Substitutions in a minibinder designed against a Chloroflexota DUF11 protein

The target was a DUF11 domain-containing protein from Chloroflexota, and the sequence used may represent a single domain of it.

Target sequence: MPDNKTITDPVAEIAERALRKTSVLNLAGWDGSDQRYVFVAPYDCNIDQVQIVSDTGVAASDTNYYAFQVQNLTQAEALLASAKTTESTGGTAITADVAYTLDPDQNAVVDDGDVIELQVTETGVATDLTSAEILVVVEYT

Starting binder, 77 residues: NSSDDSGLSLEEHRSLYRRQGELLELFVRQGRLSESDPAFQEAYRAAVEGAKAETPPSAATRKRRAEAMRRAVKRAQ

In silico complex, binder last:
Amino acid sequence: MPDNKTITDPVAEIAERALRKTSVLNLAGWDGSDQRYVFVAPYDCNIDQVQIVSDTGVAASDTNYYAFQVQNLTQAEALLASAKTTESTGGTAITADVAYTLDPDQNAVVDDGDVIELQVTETGVATDLTSAEILVVVEYT
Amino acid sequence: NSSDDSGLSLEEHRSLYRRQGELLELFVRQGRLSESDPAFQEAYRAAVEGAKAETPPSAATRKRRAEAMRRAVKRAQ
Repeated sequence: MPDNKTITDPVAEIAERALRKTSVLNLAGWDGSDQRYVFVAPYDCNIDQVQIVSDTGVAASDTNYYAFQVQNLTQAEALLASAKTTESTGGTAITADVAYTLDPDQNAVVDDGDVIELQVTETGVATDLTSAEILVVVEYT
Repeated sequence: NSSDDSGLSLEEHRSLYRRQGELLELFVRQGRLSESDPAFQEAYRAAVEGAKAETPPSAATRKRRAEAMRRAVKRAQ
């Protein structure tokens, strides 16, 4: 059974999952720092997760790494209190073909029409992803 | 306990508003929004204001700019 917070109202849990939506976008890869539009809110909603899937991995490195932030371009807000990085210390490598997840922990409620960006910042010379196949998935309710 | 809970520095705000302006320009190039549309004009002016600001925007200012931008994005759809 799931933990205590999920078992007391299974009808509400099923209804919530039925309302969960995904927006899927194929993006050209990048080399260096970049910013990409990934979602326009179709109504007032909560951004539950952003996933990046790359067919090219990015090894963990404290010297040569990417930092990923999710920004609400419209409201001028960051959705991650701390960017997720591919650093060896405190970060996570991108594994080829495996979802790399960004989990909003602030400002995740967005308004109808808000534009959401993925911000990529390079430190050093991180893996060149220009030829990678990149998929971005935005989960929202 | 700050009144600015955006999670962005001044320079991050300026960069983000610059990108709002760039998105509005893109909508015009694609024919999705007219330069003469009041929604474009209001949002574009707000974006330029934010891109040039010398202090972080207040919550009220961010809300006003967000409303303008949202209206323009809706018109472009």

The site on the target centred on a short helical turn, Leu73 to Gln75, followed by the strand residues Ala76 to Ala78. Neighbouring strands supplied Gln35, Tyr37, Gln71, Val115 and Glu117, and Asn107 and the acidic group of Asp111, Asp112 and Asp114 completed the region. The starting binder met this surface with its N-terminal loop and its first and third helices.

All structures and binding effects described here were inferred by computation rather than observed. Each step altered the binder and was compared with the baseline, the best design up to that point.

Step 1. The binder bearing leucine 23 to isoleucine was predicted to bind the target far worse than the baseline. Leu23, in the first helix, had rested against the target's Tyr37, whereas the variant could not be placed on the target with confidence. Isoleucine has the same volume but branches next to the backbone, which may have spoiled the fit or strained the helix. Leucine was retained.

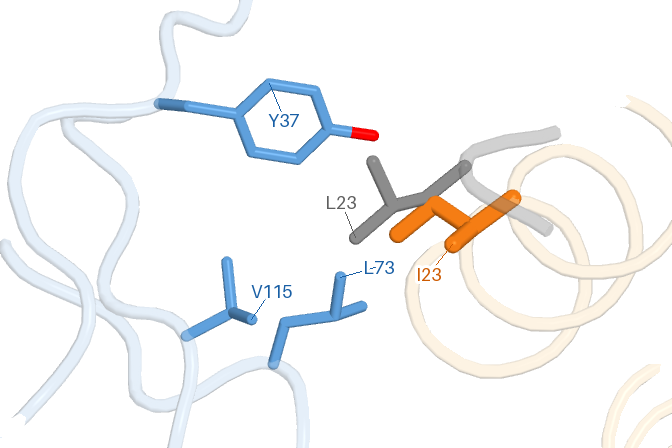
Leucine 23 to isoleucine, with the old side chain in gray, the new one in orange and the target's Tyr37, Leu73 and Val115 in blue. In every panel, a dashed line is a polar contact in that particular model; only those that persist from model to model count as bonds in the text.

Step 2. The variant combining aspartate 5 to serine and leucine 16 to asparagine behaved as an improved binder in the model. In the loop, Asp5 had only grazed the target's Asn107, while Ser5 hydrogen-bonded to it through the backbone. In the first helix, Asn16 kept leucine's contacts with target Leu73 and Ala76 and added hydrogen bonds to Gln71 and the Leu73 backbone. Binder Arg62 also gained a bond to the target's Gln75 backbone, and binder Tyr17 drew away from Ala76. Either substitution could have been responsible, and both entered the baseline.

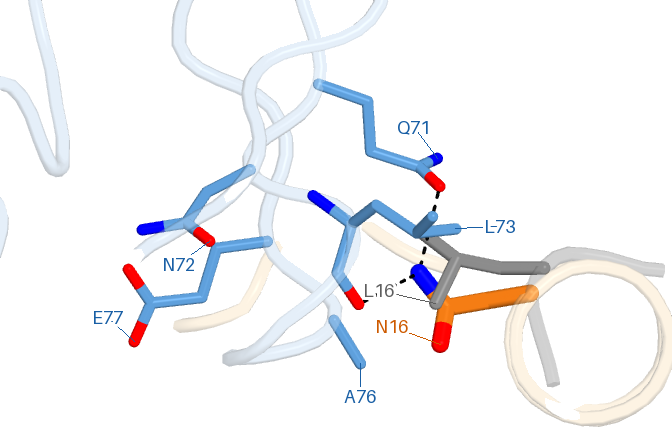
Leucine 16 to asparagine, with target Gln71, Asn72, Leu73, Ala76 and Glu77.

Step 3. For predicted binding, arginine 62 to serine was neutral. From the third helix, Arg62 had reached the target's Gln75 backbone and formed a salt bridge with Glu77; serine made no lasting contact. The binder's Ser5 and Ser6 also lost their interactions, while its Arg19 gained contacts with target Tyr37 and Leu73. The salt bridge thus appeared dispensable, or its loss was offset. The baseline was unchanged.

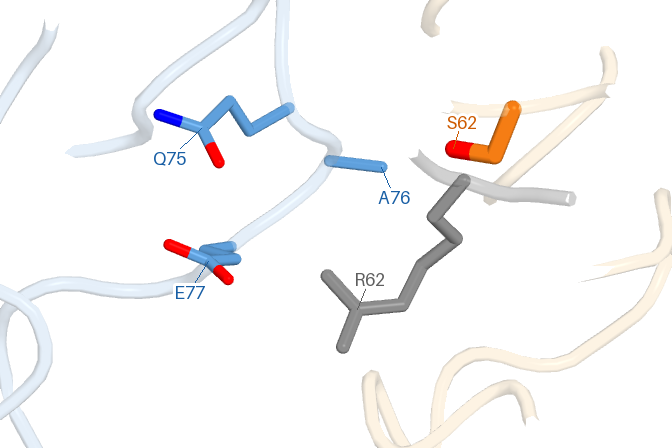
Arginine 62 to serine, with target Gln75, Ala76 and Glu77.

Step 4. With leucine 23 to methionine, the binder was expected to attach less well than the baseline. Leu23 had lain against the target's Tyr37 and Val115, and methionine kept Tyr37 but exchanged Val115 for Leu73. The flexible, unbranched chain still found a hydrophobic surface but probably filled it less snugly. Leucine stayed.

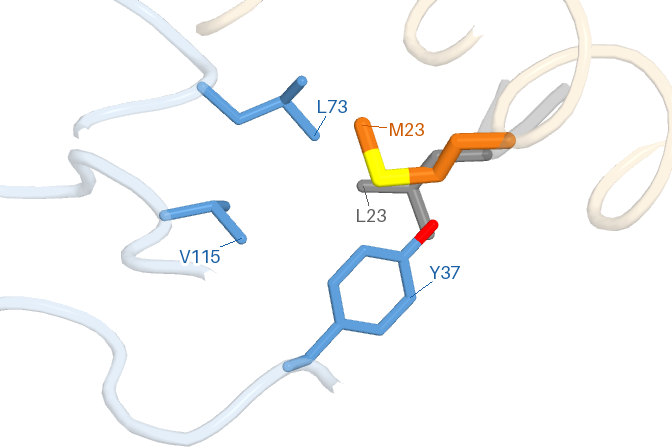
Leucine 23 to methionine, with target Tyr37, Leu73 and Val115.

Step 5. The variant with histidine 13 to tyrosine and arginine 70 to tyrosine was modelled as a severely compromised binder. His13, in the first helix, had only brushed the target's Ala76, but Arg70, in the third, had formed salt bridges with Asp111 and Asp114. No reliable complex emerged. Removing a positive charge from that acidic patch was a plausible cause, although the two effects could not be separated. Neither substitution was kept.

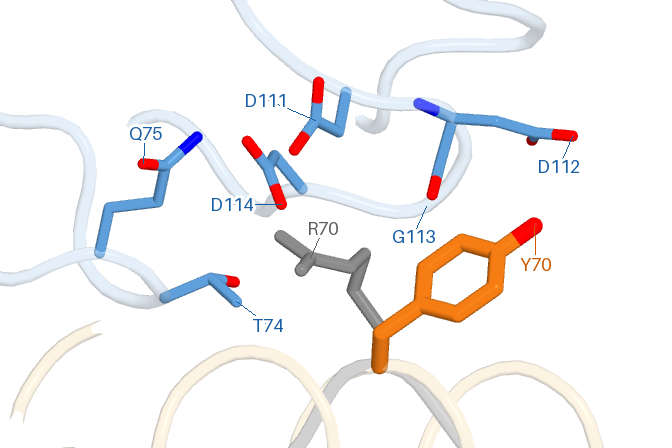
Arginine 70 to tyrosine, with the variant laid onto the earlier design's pose beside target Thr74, Gln75 and Asp111 to Asp114.

Step 6. As far as computed binding went, phenylalanine 27 to leucine was beneficial. Neither side chain at this first-helix position touched the target consistently, so the contacts did not explain the gain. An effect on the binder's own packing was possible. Leu27 was carried forward.

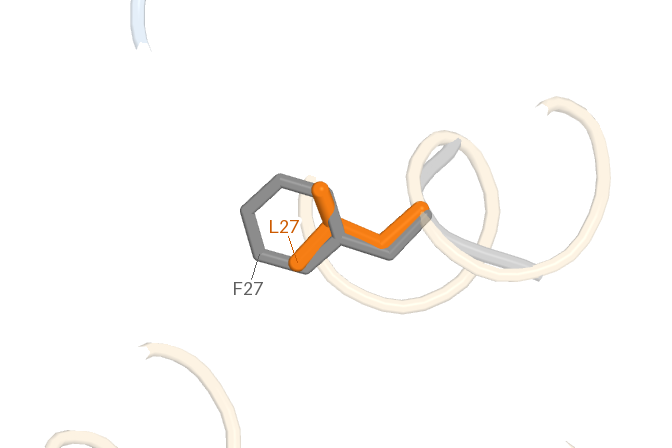
Phenylalanine 27 to leucine, with the old binder laid onto the new pose and no target residue close enough to draw.

Step 7. The binder bearing glutamate 22 to isoleucine and arginine 62 to glutamine was predicted to bind much more weakly than the baseline. Glu22, in the first helix, had made no stable contact, and isoleucine only skimmed the target's Tyr37. Gln62 kept the bond to the Gln75 backbone but lost the Glu77 salt bridge, and the binder's loop gave up contacts with Asn107, Glu77 and Ala78. Since serine had been tolerated at position 62, suspicion fell on Ile22, though it was never tried alone. The pair was discarded.

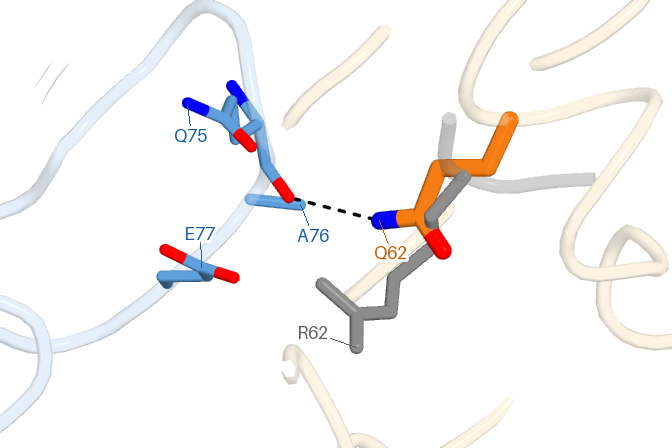
Arginine 62 to glutamine, with target Gln75, Ala76 and Glu77.

Step 8. The variant carrying tyrosine 17 to tryptophan and arginine 19 to lysine behaved as a heavily impaired binder in the prediction. Both positions lay in the first helix, where Tyr17 had been in marginal contact with the target's Ala76, and Arg19 had lain against Gln35 and paired with Glu117. The variant had no dependable placement. Lysine kept the charge but lacked arginine's reach and flat guanidinium group, and tryptophan added bulk; either could have mattered. The baseline stood.

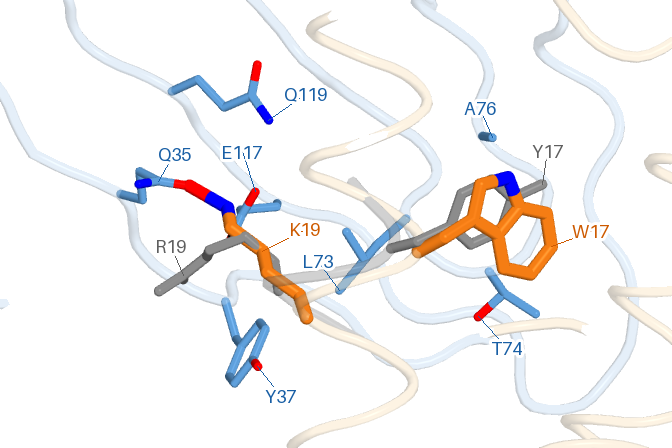
Tyrosine 17 to tryptophan and arginine 19 to lysine, with target Gln35, Tyr37, Leu73, Thr74, Ala76, Glu117 and Gln119.

Step 9. For modelled binding, serine 6 to asparagine together with glutamine 30 to lysine was strongly detrimental. Ser6, in the loop, had touched the target's Glu77 and made a backbone hydrogen bond with Ala78, and asparagine did neither. In the first helix, Lys30 grazed target Thr141, where glutamine had lacked a regular partner. The binder shifted, and its Ser5, Leu8 and Arg62 lost contacts. The cause could not be assigned to one substitution, and neither was adopted.

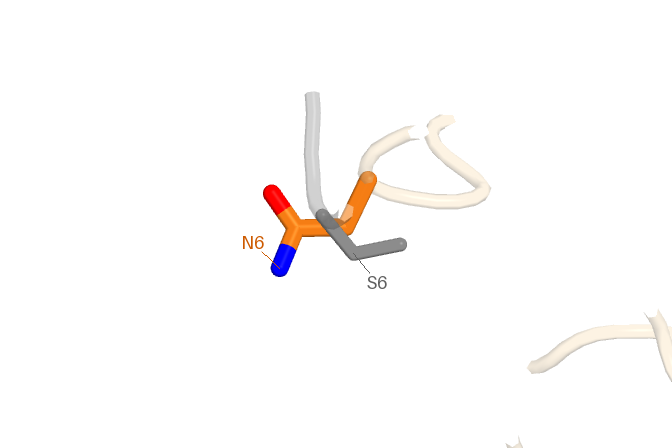
Serine 6 to asparagine, with the old binder laid onto the new pose and no target residue near enough to show.

Step 10. With asparagine 16 to glutamate, the binder was expected to hold the target far less well than the baseline. Asn16 had sat against the target's Gln71, Leu73 and Ala76. The variant adopted a different pose, with Glu16 touching target Pro10 and Val11 and hydrogen-bonding to the backbone of Val11 and Ala12. A carboxylate was probably unwelcome at the original site, which already carried Glu77 and Glu117. Asparagine was retained.

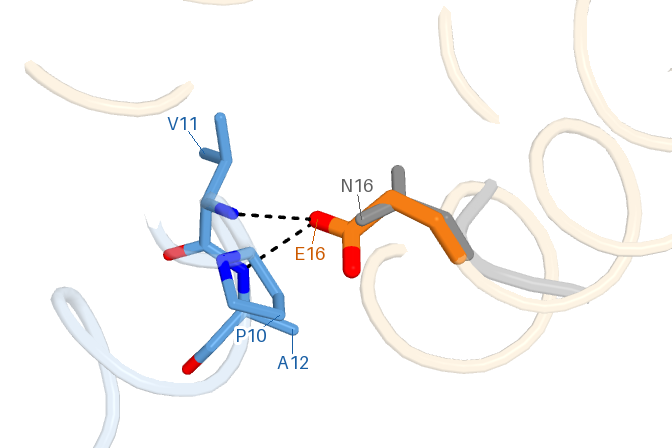
Asparagine 16 to glutamate, with the old binder laid onto the new pose beside target Pro10, Val11 and Ala12.

Step 11. The glutamine 20 to isoleucine variant was computed to be a greatly weakened binder. Gln20, in the first helix, had leaned on the target's Leu73 and hydrogen-bonded to the backbone of Leu73 and Thr74. With isoleucine, no trustworthy complex was obtained. A hydrocarbon side chain cannot make those bonds, which suggested that they anchored the binder to the target's helical turn. Glutamine remained.

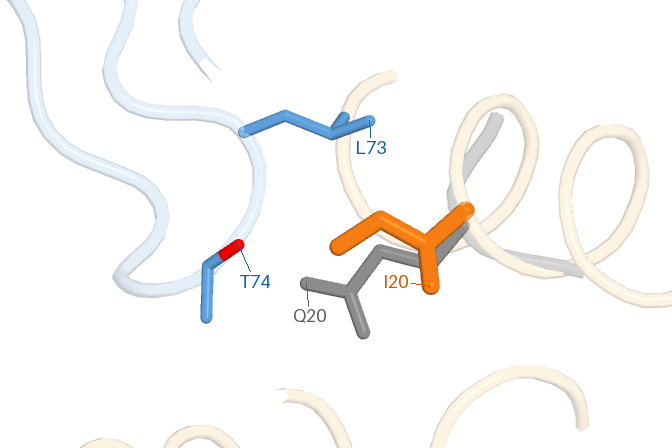
Glutamine 20 to isoleucine, with the variant laid onto the earlier design's pose beside target Leu73 and Thr74.

Step 12. In terms of predicted binding, alanine 66 to valine was highly detrimental. Valine, like alanine, touched the target's Thr74 and Gln75 from the third helix, and binder Lys74 gained packing against Asp112. However, the binder's loop lost contacts with Asn107, Glu77 and Ala78. The added bulk may have wedged the binder out of its close fit, with effects felt some distance away. Alanine was kept.

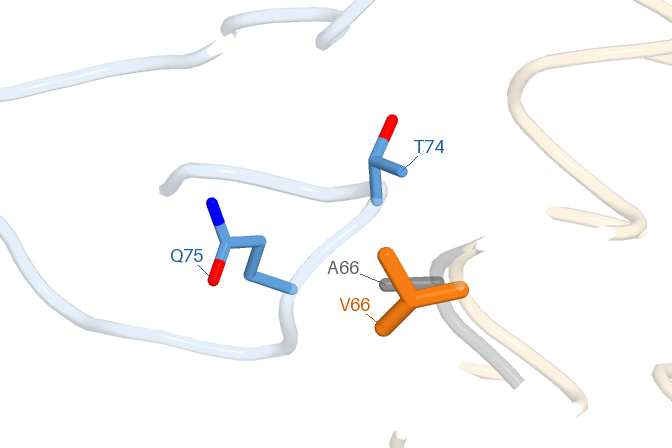
Alanine 66 to valine, with target Thr74 and Gln75.

Step 13. The binder bearing alanine 66 to leucine was predicted to bind far worse than the baseline. Where alanine had fitted against the target's Thr74 and Gln75, leucine left the binder without a credible position. Leucine favours helices, so this result and the valine result together pointed to a lack of room. The baseline was unchanged.

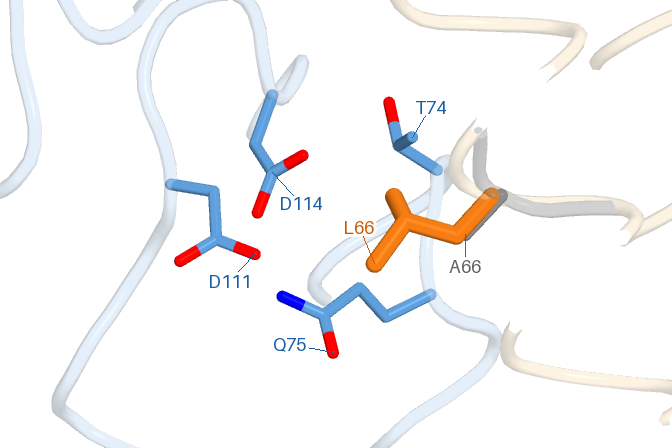
Alanine 66 to leucine, with the variant laid onto the earlier design's pose beside target Thr74, Gln75, Asp111 and Asp114.

Step 14. The asparagine 16 to alanine variant behaved in the model as a binder equivalent to the baseline. Alanine touched only the target's Ala76, giving up asparagine's interactions with Gln71 and Leu73. Binder Arg19 came into contact with Leu73, while binder Arg62 lost its bond to Gln75. The hydrogen bonds at position 16 therefore seemed optional, perhaps offset by alanine's preference for helices. Asn16 stayed in the baseline.

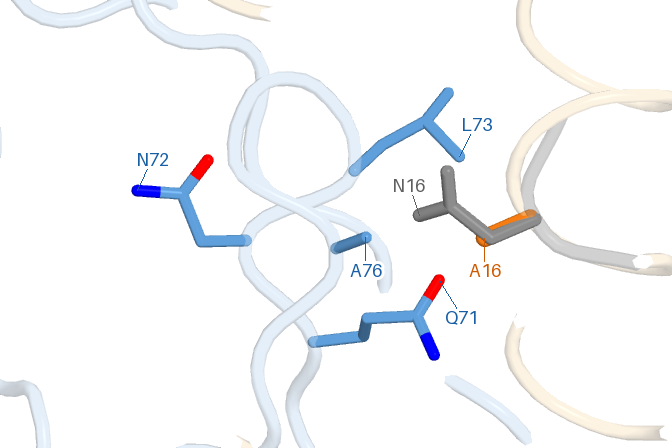
Asparagine 16 to alanine, with target Gln71, Asn72, Leu73 and Ala76.

Step 15. As far as computed binding went, leucine 23 to valine was very damaging. Leucine had spanned the target's Tyr37 and Val115, but the valine variant could not be positioned reliably. Valine is shorter and, like isoleucine, branches beside the backbone. As methionine had cost less than either, the position appeared to need hydrophobic bulk farther from the helix. Leucine was retained.

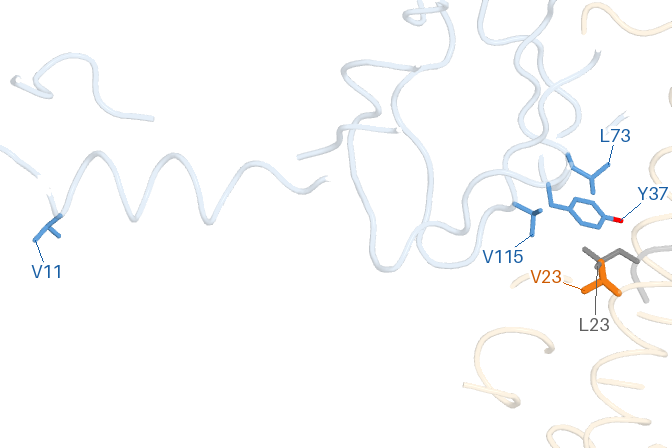
Leucine 23 to valine, with target Val11, Tyr37, Leu73 and Val115.

Step 16. With asparagine 16 to threonine, the binder was expected to bind about as well as the baseline. Threonine preserved the hydrogen bond to the target's Gln71 and the contacts with Leu73 and Ala76, losing only the bond to the Leu73 backbone. Like the alanine result, this suggested that a compact, uncharged side chain sufficed. The substitution was not carried forward.

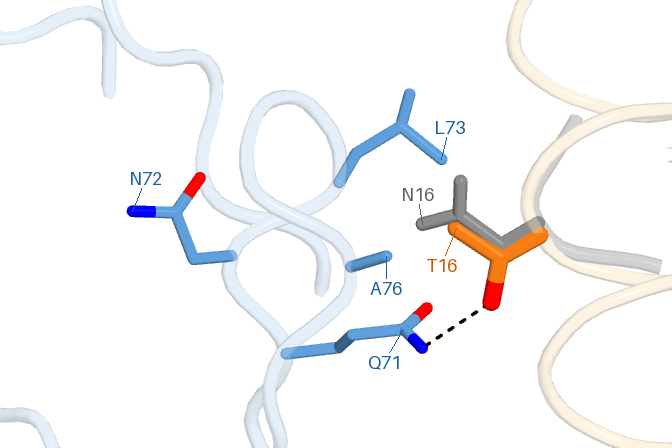
Asparagine 16 to threonine, with target Gln71, Asn72, Leu73 and Ala76.

Step 17. The asparagine 16 to aspartate variant was modelled as a badly compromised binder. Aspartate still bonded to the target's Gln71 and touched Leu73 and Ala76, but the bond to the Leu73 backbone was gone, the pose shifted and binder Arg62 released Gln75. Threonine had made the same local contacts without penalty, and aspartate is nearly identical to asparagine in shape. Negative charge was therefore the likely cause, as with glutamate. Asparagine remained.

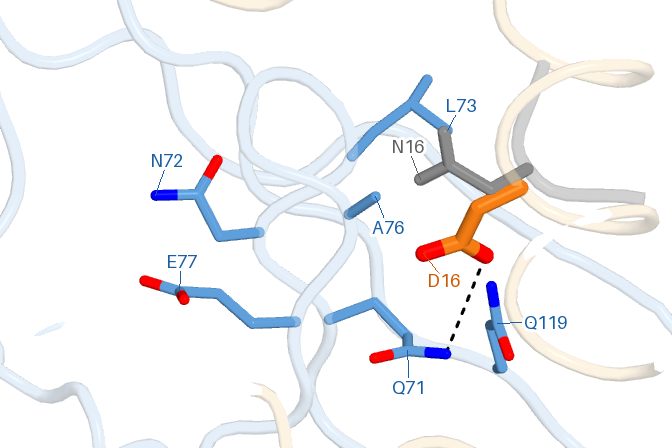
Asparagine 16 to aspartate, with target Gln71, Asn72, Leu73, Ala76, Glu77 and Gln119.

Step 18. For predicted binding, histidine 13 to phenylalanine was beneficial. Histidine had made only glancing contact with the target's Ala76, whereas phenylalanine settled against it. A nonpolar ring probably covered that methyl group better. This also made the loss of Arg70 the likelier problem in step 5, although tyrosine's hydroxyl at position 13 could not be excluded. Phe13 joined the baseline.

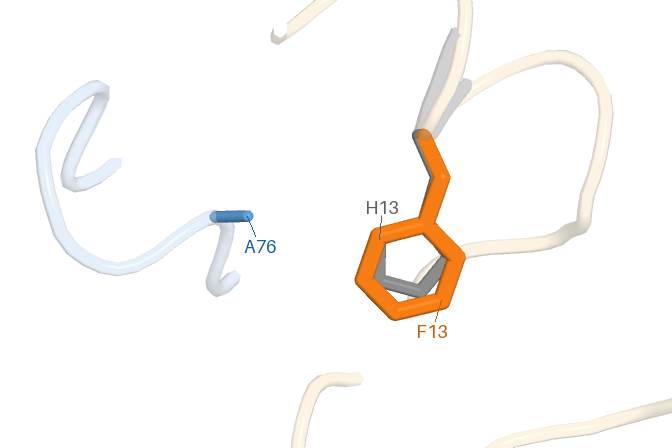
Histidine 13 to phenylalanine, with target Ala76.

Step 19. The binder bearing serine 6 to valine was predicted to bind about as well as the baseline. Valine lost serine's interactions with the target's Glu77 and Ala78, and binder Ser5 let go of Asn107. Meanwhile, binder Tyr17 and Arg19 gained contacts with target Ala76 and Leu73, respectively. These loop contacts thus seemed replaceable, and their loss alone was unlikely to explain steps 7, 9 and 12. Serine was kept.

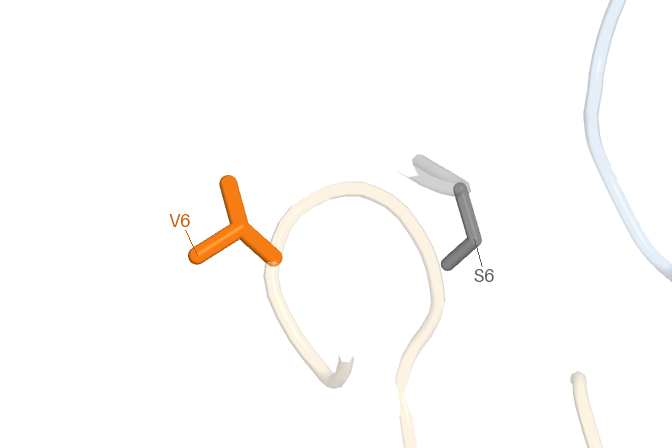
Serine 6 to valine, with the old binder laid onto the new pose and no target residue within drawing range.

The best design overall was the baseline set in step 18. It carried aspartate 5 to serine, histidine 13 to phenylalanine, leucine 16 to asparagine and phenylalanine 27 to leucine. It was predicted to bind far better than the starting design, and its interface was modelled with confidence.

Final binder: NSSDSSGLSLEEFRSNYRRQGELLELLVRQGRLSESDPAFQEAYRAAVEGAKAETPPSAATRKRRAEAMRRAVKRAQ

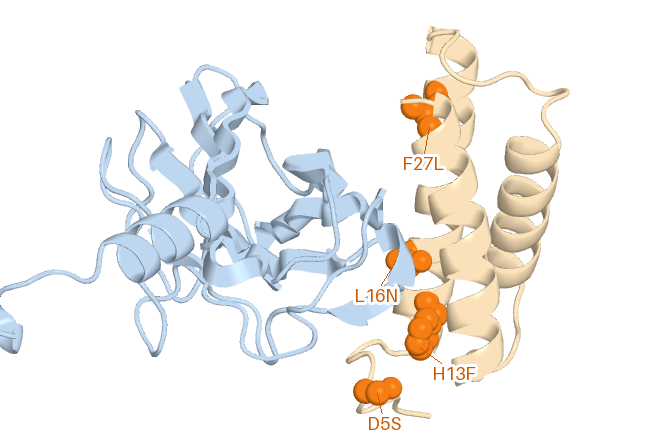
The whole final complex, with the target in pale blue, the binder in pale orange and the side chains that differ from the start as orange spheres.

The predictions favoured a binder fitted closely around the target's Leu73 to Ala76. Binder position 20 called for glutamine, bonding to the backbone of the target's turn, and position 66 for a side chain as small as alanine against Thr74 and Gln75. Leucine was preferred at position 23, over target Tyr37 and Val115, and phenylalanine at position 13, over Ala76. Position 16 accepted asparagine, threonine or alanine. Binder Arg19, Arg70 and Lys74 complemented the target's Glu117, Asp111, Asp114 and Asp112, although none was substituted alone. Leu27 helped without touching the target, while the contacts of binder Ser5, Ser6 and Arg62 appeared expendable. The predictions argued against negative charge at position 16, a hydrophobic replacement for Gln20, added bulk at position 66, and isoleucine, valine or, less severely, methionine at position 23.